User: A threonine near the start of a target helix offers both its side chain and its backbone for hydrogen bonding. The target is an HD-GYP domain-containing protein from Gammaproteobacteria, and the binder is a 91-residue minibinder.

Target sequence: MAEATGRKPPEEVKKPEYSYTANALIEAYDVISRSRRYEQGAPLALGIADLNAYCEQYELPVERYIFNAVIFDLDNQFIDEAYKKMKKKSA

Starting binder: GEEERERMRGLFLLLIEAFFSVLGGEAEEVIAKLSKHPNEDVRELVEDLKEASKRGRAIVKEPEKFSDEEVKVTARKLLQAFINLRRIAAQ

Folding the sequences together gives this model.
């Protein structure tokens, strides 16, 4: 807890918003997912063209290779869960 | 509503899983490299990432034991601390 006496107010030197990167990635995935295509009610996976379109409109919170890897992993897990639920729960 | 909250919680859970799947090895390397950094602020960030990693792994294994807020905060700390430390390590 060492504090410099002349730099007390956090309002002037606010740390980078620690929530920014995670929120931006979640928002990016949510926005990109709105362009997701469906075939006969089943969701299709996102592709690099979908990510490229997003990156042309928004600044990324991380380097592109991290952005791609995280968004694709989010999507892979979402698609896998969606198909598992559709097959296990039938009315 | 409640359906939107469940979707957002799910997205943050997927983000934590993606972090460990895609970035976990790099996070361990950054922790090891910077744990003895001469700057106290850097060492505090390393501790933040270590603590968030422990909590994140617990959340991935037993997500039902953690509130929406705990999941969100953990994802935020994981990503922000990692990104800041990686940039420091690159300098």
């Amino acid at each position: 807890m060492a504090e410099a006496t002349g730099r007390k107010p956090p309002e002037e030197v606010k740390k980078p918003e620690y929530s920014y990167t995670a929120n931006a990635l979640i928002e990016a995935y949510d926005v990109i997912s709105r362009s997701r295509r469906y075939e006969q009610g089943a969701p299709l996976a996102l592709g690099i063209a979908d990510l490229n379109a997003y990156c042309e409109q928004y600044e990324l919170p991380v380097e592109r290779y991290i952005f791609n890897a995280v968004i694709f992993d989010l999507d892979n897990q979402f698609i896998d869960e969606a198909y598992k639920k559709m097959k296990k729960k039938s009315a | 509503g409640e359906e939107e909250r469940e979707r957002m919680r799910g997205l943050f859970l997927l983000l934590i899983e993606a972090f460990f799947s895609v970035l976990g090895g790099e996070a361990e390397e950054v922790i090891a490299k910077l744990s003895k950094h001469p700057n106290e602020d850097v060492r505090e960030l390393v501790e933040d990432l270590k603590e968030a990693s422990k909590r994140g792994r617990a959340i991935v294994k037993e997500p039902e034991k953690f509130s929406d807020e705990e999941v969100k905060v953990t994802a935020r700390k994981l990503l922000q601390a990692f990104i800041n430390l990686r940039r420091i390590a690159a300098q």

How do they meet?

Advisor: Every structure and outcome here is a prediction, with no binding measurements behind it. Binder Gln80 hydrogen-bonds to that threonine, target Thr21. The binder's first and third helices cover a nonpolar patch that includes target Ala22, Leu25, Ile26, Ile66 and Leu74, flanked by salt bridges to target Asp30 and Glu63. Each round compares a variant with the incumbent, the best binder so far.

User: What does Gln80→Trp/Arg87→Trp do in the binder's third helix?

Advisor: Predicted affinity decreases sharply, so the start remains the incumbent. The variant has no reliable placement. Tryptophan probably cannot reproduce Gln80's hydrogen bonds to target Thr21, though replacing Arg87, which grazes target Pro61 and Glu63, may also contribute.

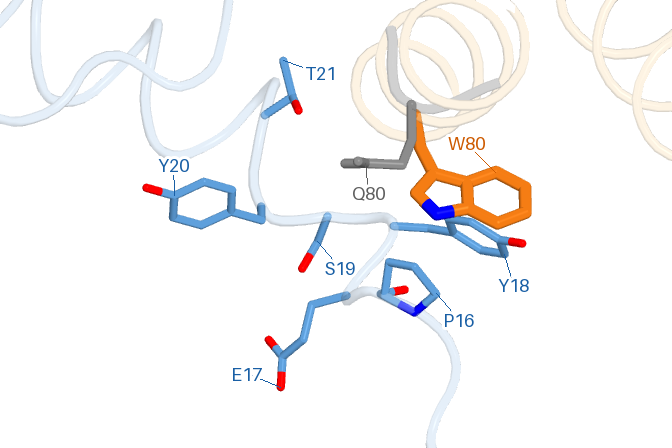
Gln80→Trp overlaid on the earlier pose near target Tyr18 and Thr21, with the old side chain gray, the new one orange and target residues blue. Throughout, dashed lines are the polar contacts of just the one model drawn; a bond that most other predictions lack is treated as absent in the text.

User: And Glu17→Lys in the first helix?

Advisor: The predicted effect is strongly positive, making this the incumbent. Both side chains rest against target Gln77, while binder Asn84 gains a hydrogen bond to the backbone of target Glu12. Lysine may better suit the acidic surface around target Asp73, but the local contacts do not explain so large a gain.

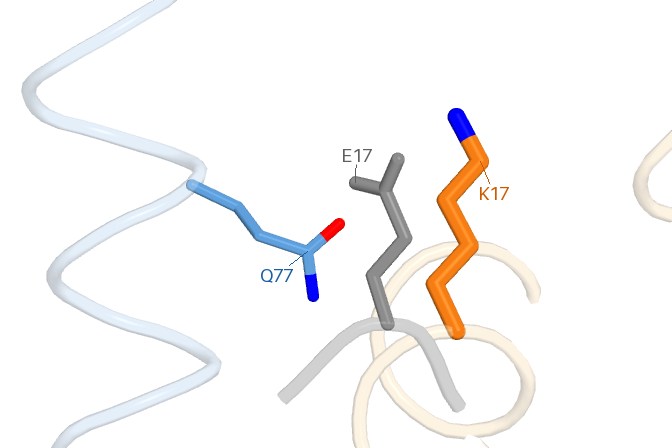
Glu17→Lys beside target Gln77.

User: How about Leu15→Tyr/Arg86→Gly?

Advisor: The pair is computed to be very unfavorable and is dropped. No dependable pose emerges. In the incumbent, Leu15 nestles among target Ala22, Ile26 and Leu74, and Arg86 forms a salt bridge with target Glu63. Tyrosine may crowd the first site, while glycine removes the bridging side chain and could loosen the helix.

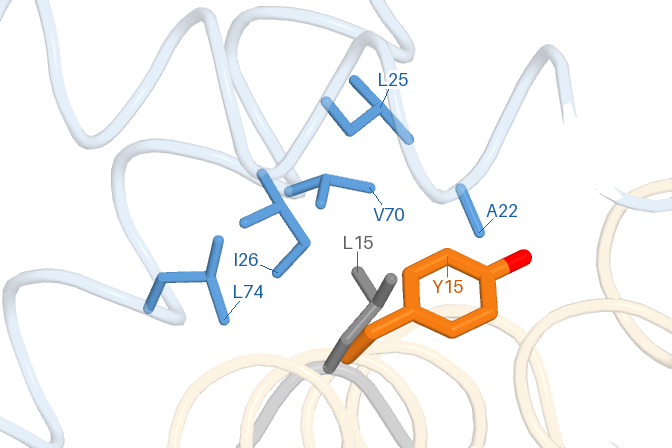
Leu15→Tyr overlaid on the earlier pose, among target Ala22, Ile26 and Leu74.

User: What happens with Lys77→Arg/Ile83→Ala?

Advisor: Predicted affinity decreases greatly, and the incumbent stays. Arginine keeps lysine's contact with target Tyr18, but alanine loses isoleucine's packing against target Val62. The binder's second helix also loses contact with target Val13 and Pro16. Reduced nonpolar coverage is a plausible cause, although neither replacement is isolated.

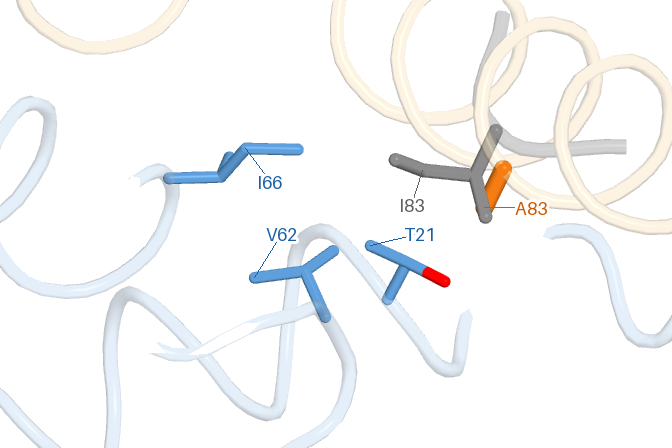
Ile83→Ala with target Thr21, Val62 and Ile66.

User: And Asp41→Leu/Leu79→Phe/Arg86→Tyr?

Advisor: This is computed to be favorable, and all three carry forward. Leu41, in the second helix, meets target Val13 as aspartate does, but with a nonpolar side chain. Phe79 keeps target Thr21 and Leu25 and also reaches Val70. Tyr86 gives up the salt bridge, yet lies against target Glu63, Tyr65 and Ile66 and still hydrogen-bonds to Tyr65. Fuller packing may explain the shared gain.

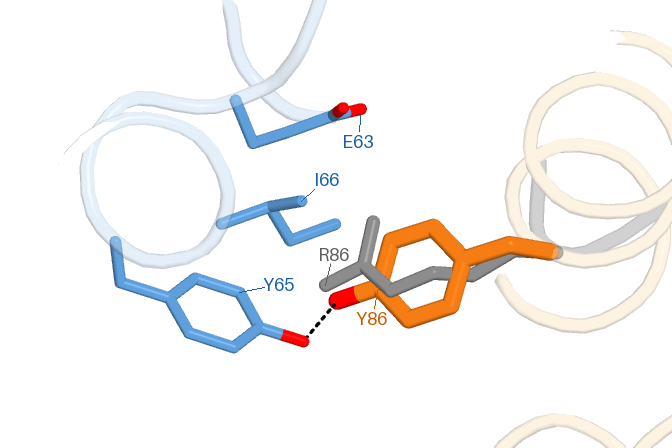
Arg86→Tyr with target Glu63, Tyr65 and Ile66.

User: What about Ala75→Phe?

Advisor: Its predicted effect is strongly negative, so alanine stays. Binder Ala75 only brushes target Ala22, and the variant cannot be placed with confidence. The gap there is probably too narrow for a ring.

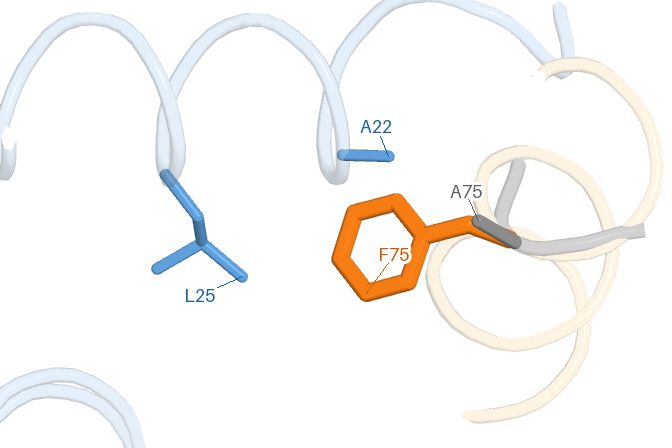
Ala75→Phe overlaid on the earlier pose, near target Ala22 and Leu25.

User: How does Gly10→Ala/Phe79→Trp/Gln80→Asp fare?

Advisor: A large decrease in predicted affinity rules it out. Binder position 10 makes no lasting contact either way. Trp79 adds target Ala22 and Ile66, and Asp80 adds hydrogen bonds to the backbone of target Ser19 and Tyr20, while binder Leu14 loses its backbone bond to target Gln77. Burying a charge or fitting a larger ring may cost more than the extra contacts return.

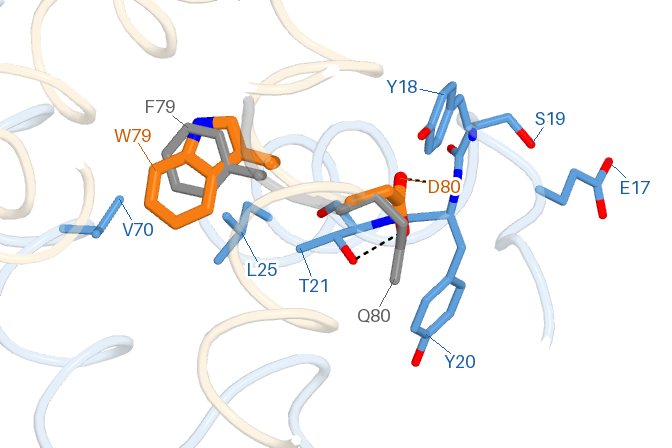
Gln80→Asp and Phe79→Trp with target Ser19, Tyr20, Thr21 and Val70.

User: And Glu26→Ile/Ala75→Val?

Advisor: The pair is computed to be unfavorable, and neither is kept. Isoleucine cannot make Glu26's hydrogen bond to target Tyr65, while valine, like alanine, just grazes target Ala22. Contacts from binder Leu15 to target Leu25 and binder Tyr86 to target Glu63 also disappear.

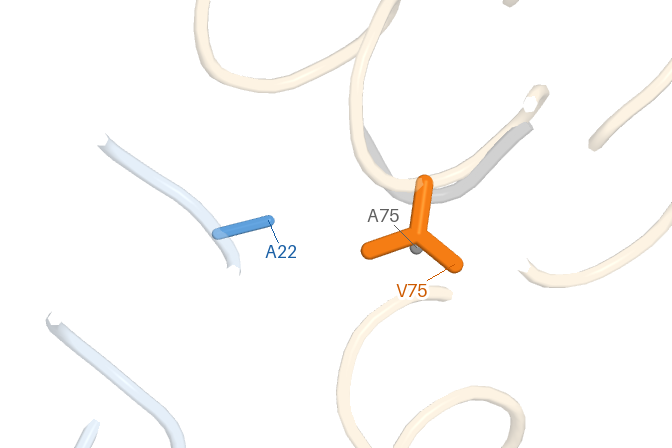
Ala75→Val beside target Ala22.

User: What does Asn39→Ala do in the binder's loop?

Advisor: Predicted affinity is essentially unchanged, so the incumbent holds. Asparagine's faint contact with target Val13 disappears, apparently at little cost.

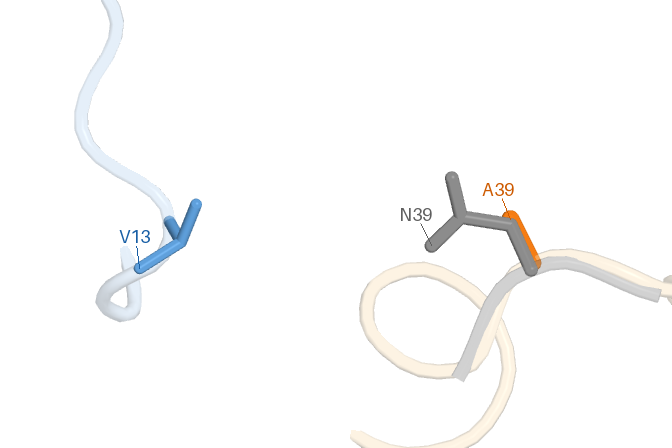
Asn39→Ala near target Val13.

User: And Phe12→Val/Leu14→Asp?

Advisor: The predicted effect is neutral, and the pair is set aside. Valine retains only a trace of phenylalanine's contact with target Ile26, and binder Arg76 loses target Ala22 and Asn23. Asp14 keeps both the packing and the hydrogen bond to target Gln77. That bond uses the binder's backbone, which may explain the tolerance.

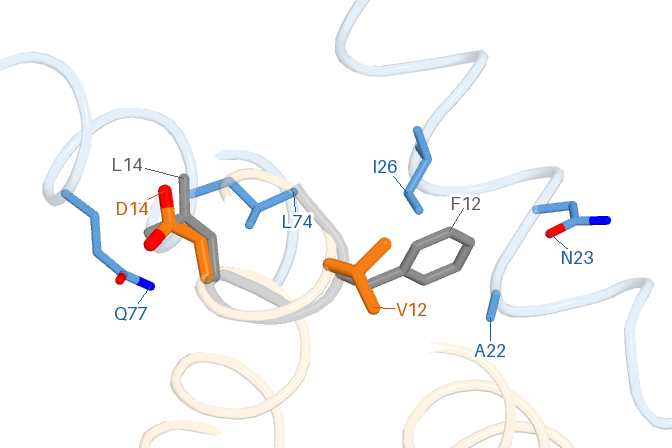
Leu14→Asp and Phe12→Val with target Ile26, Leu74 and Gln77.

User: What about Leu45→Phe in the second helix?

Advisor: It is computed to make little difference, so leucine stays. The side chain switches from target Pro16 to Tyr18, seemingly an even trade along the target's loop.

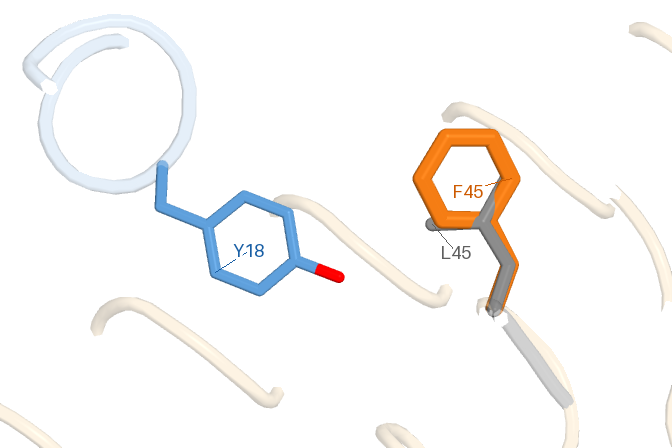
Leu45→Phe near target Tyr18, with the old binder overlaid on the new pose.

User: How does Leu15→Tyr/Gln80→Asn compare?

Advisor: Predicted affinity decreases steeply, leaving the incumbent in place. As before with tyrosine at binder position 15, there is no trustworthy pose. Crowding is a reasonable suspicion, but asparagine may also be too short to match glutamine's bonds to target Thr21.

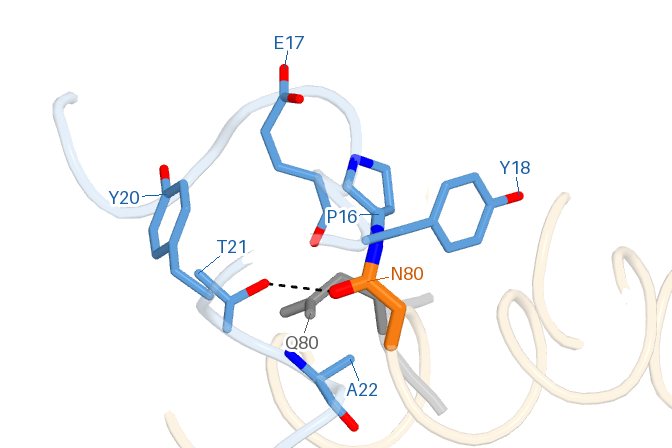
Gln80→Asn with target Tyr18, Tyr20 and Thr21.

User: And Leu14→Ala/Arg76→Gln?

Advisor: Predicted affinity increases, and this becomes the incumbent. Ala14 sheds the packing against target Gln77 but keeps the backbone hydrogen bond. Gln76 loses target Tyr18 while preserving contact with Ser19 and Ala22 and the hydrogen bond to Asn23. Smaller side chains may keep the useful bonds with less flexibility to lose, though the contacts alone do not account for the gain.

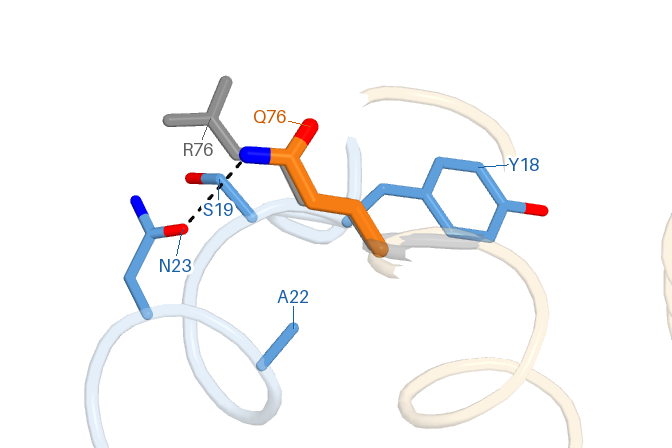
Arg76→Gln with target Tyr18, Ser19, Ala22 and Asn23.

User: What comes of Phe79→Ile/Gln80→Arg?

Advisor: The predicted effect is strongly negative, and both are discarded. Ile79 falls short of target Val70, and Arg80 bonds to the side chain of target Thr21 but no longer to its backbone. Binder Leu15 also loses target Leu25 and Leu74, suggesting a poorer fit across the central patch.

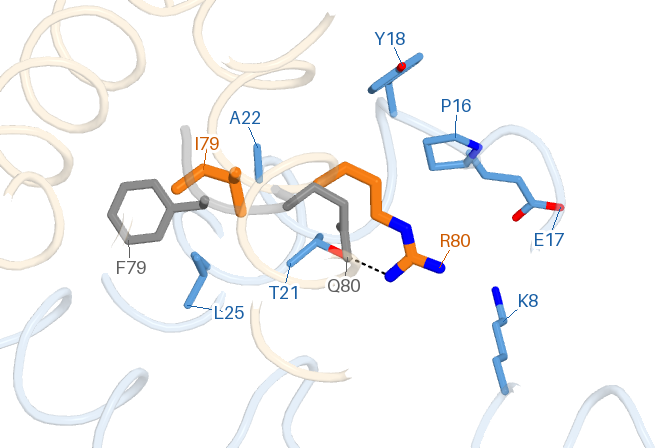
Gln80→Arg and Phe79→Ile with target Glu17, Tyr18, Thr21 and Leu25.

User: And Leu23→Asp/Phe79→Tyr?

Advisor: This round is computed to be highly unfavorable, so nothing carries forward. The variant's pose is uncertain. Aspartate would put a charge where Leu23 covers target Ile66, and tyrosine would add a hydroxyl near target Leu25 and Val70. This pair alone cannot separate the two.

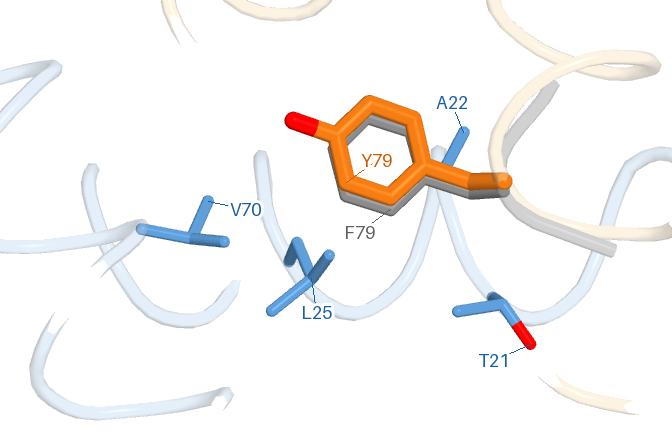
Phe79→Tyr overlaid on the earlier pose, near target Thr21, Leu25 and Val70.

User: What about Phe12→Ile/Ala14→Trp/Leu23→Tyr?

Advisor: Predicted affinity decreases markedly, and the incumbent stands. The binder shifts, and these positions lose their respective partners, target Ile26, Gln77 and Ile66. Binder Gln76 also loses its bond to target Asn23. The new rings may keep the first helix from seating as before.

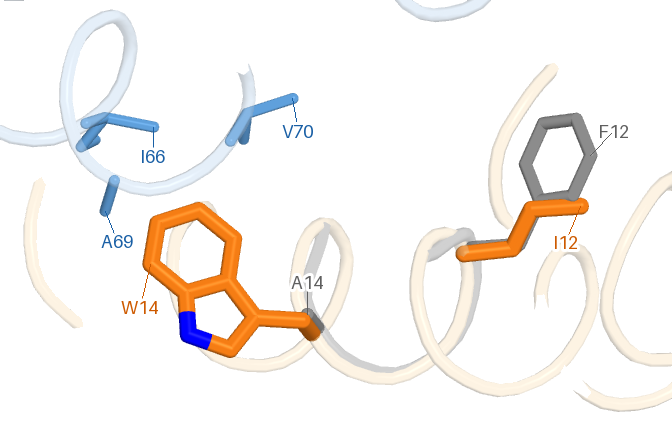
Ala14→Trp and Phe12→Ile with target Ile66, Ala69 and Val70, the old binder overlaid on the new pose.

User: How about Leu15→Phe/Ala18→Ile?

Advisor: A large negative effect is predicted, so neither is adopted. Both larger side chains keep their partners and add target Val70. However, binder Leu11 loses target Ile26 and Tyr29, and binder Ala14 loses its bond to target Gln77. Bulk in the middle of the helix may lever its earlier turns away.

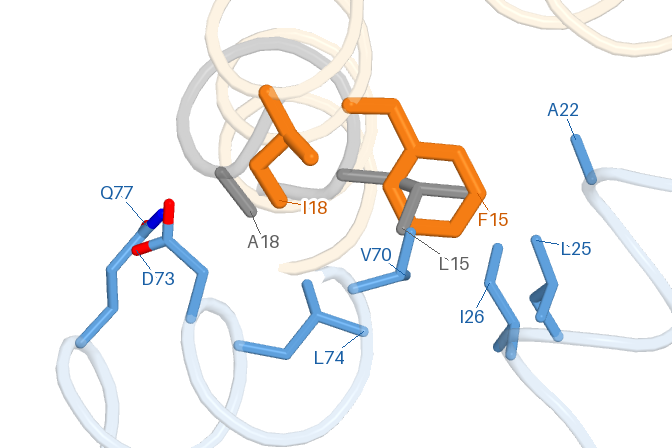
Leu15→Phe and Ala18→Ile with target Ile26, Val70, Asp73 and Leu74.

User: What does Ala75→Val do alone?

Advisor: Predicted affinity hardly moves, and alanine is retained. Valine and binder Phe79 settle against target Ala22, while binder Gln76 loses that contact and binder Leu15 loses target Leu25. Modest bulk seems tolerable, which casts suspicion on Glu26→Ile in the earlier pair, although the incumbent differs between the rounds.

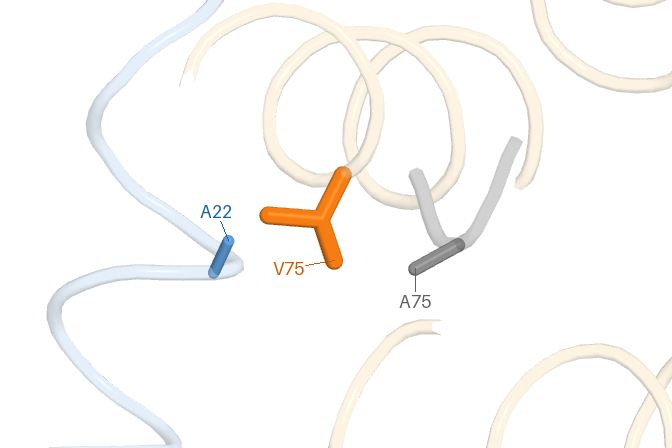
Ala75→Val with target Ala22.

User: And Phe79→Tyr alone?

Advisor: It is computed to be neutral, so phenylalanine stays. Tyrosine keeps target Thr21, Leu25 and Val70 and adds Ala22. With the hydroxyl tolerated, Leu23→Asp is the likely source of the loss when the two are combined.

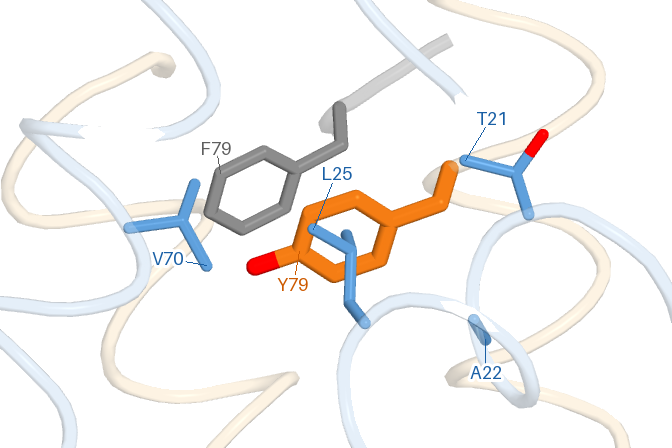
Phe79→Tyr with target Thr21, Ala22, Leu25 and Val70.

User: Which design ranks highest overall?

Advisor: The incumbent carrying Leu14→Ala/Glu17→Lys/Asp41→Leu/Arg76→Gln/Leu79→Phe/Arg86→Tyr does. Its predicted affinity is far above that of the start, and its interface is modelled with confidence.

Final binder: GEEERERMRGLFLALIKAFFSVLGGEAEEVIAKLSKHPNELVRELVEDLKEASKRGRAIVKEPEKFSDEEVKVTAQKLFQAFINLYRIAAQ

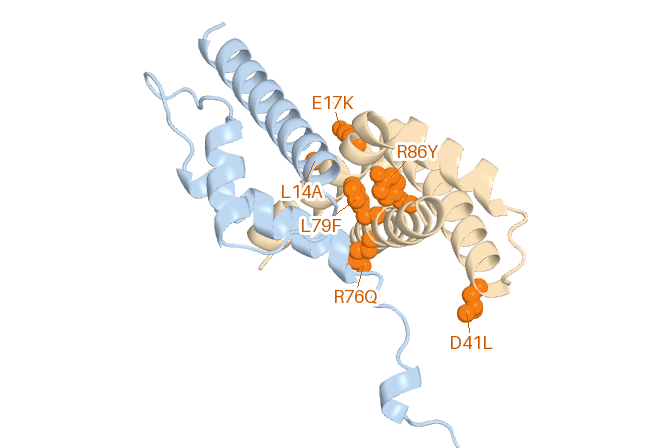
The whole final complex, with the target pale blue, the binder pale orange and side chains that differ from the start as orange spheres.

User: What does this target want from a binder?

Advisor: The predictions favor closely fitted nonpolar side chains along the binder's first helix: Leu11 on target Ile26 and Tyr29, Leu15 in the central patch, a small Ala18 beside target Asp73, and Val22 and Leu23 over target Val70 and Ile66. They also favor lysine over glutamate at binder position 17, the only gain traced to a single replacement.

On the third helix, they favor Gln80, bonded to both the backbone and side chain of target Thr21, and phenylalanine or tyrosine at position 79, reaching target Val70. Binder Gln76 bonds to target Asn23, binder Ile83 covers target Val62, and binder Tyr86 lies along target Tyr65, though much of this evidence comes from grouped replacements.

Binder positions 39 and 45 appear forgiving. The predictions argue against a ring at position 75 and, less directly, against rings at 15, a negative charge at 23, trimming 83 or replacing Gln80. They favor added bulk only where the surrounding contacts can stay largely in place.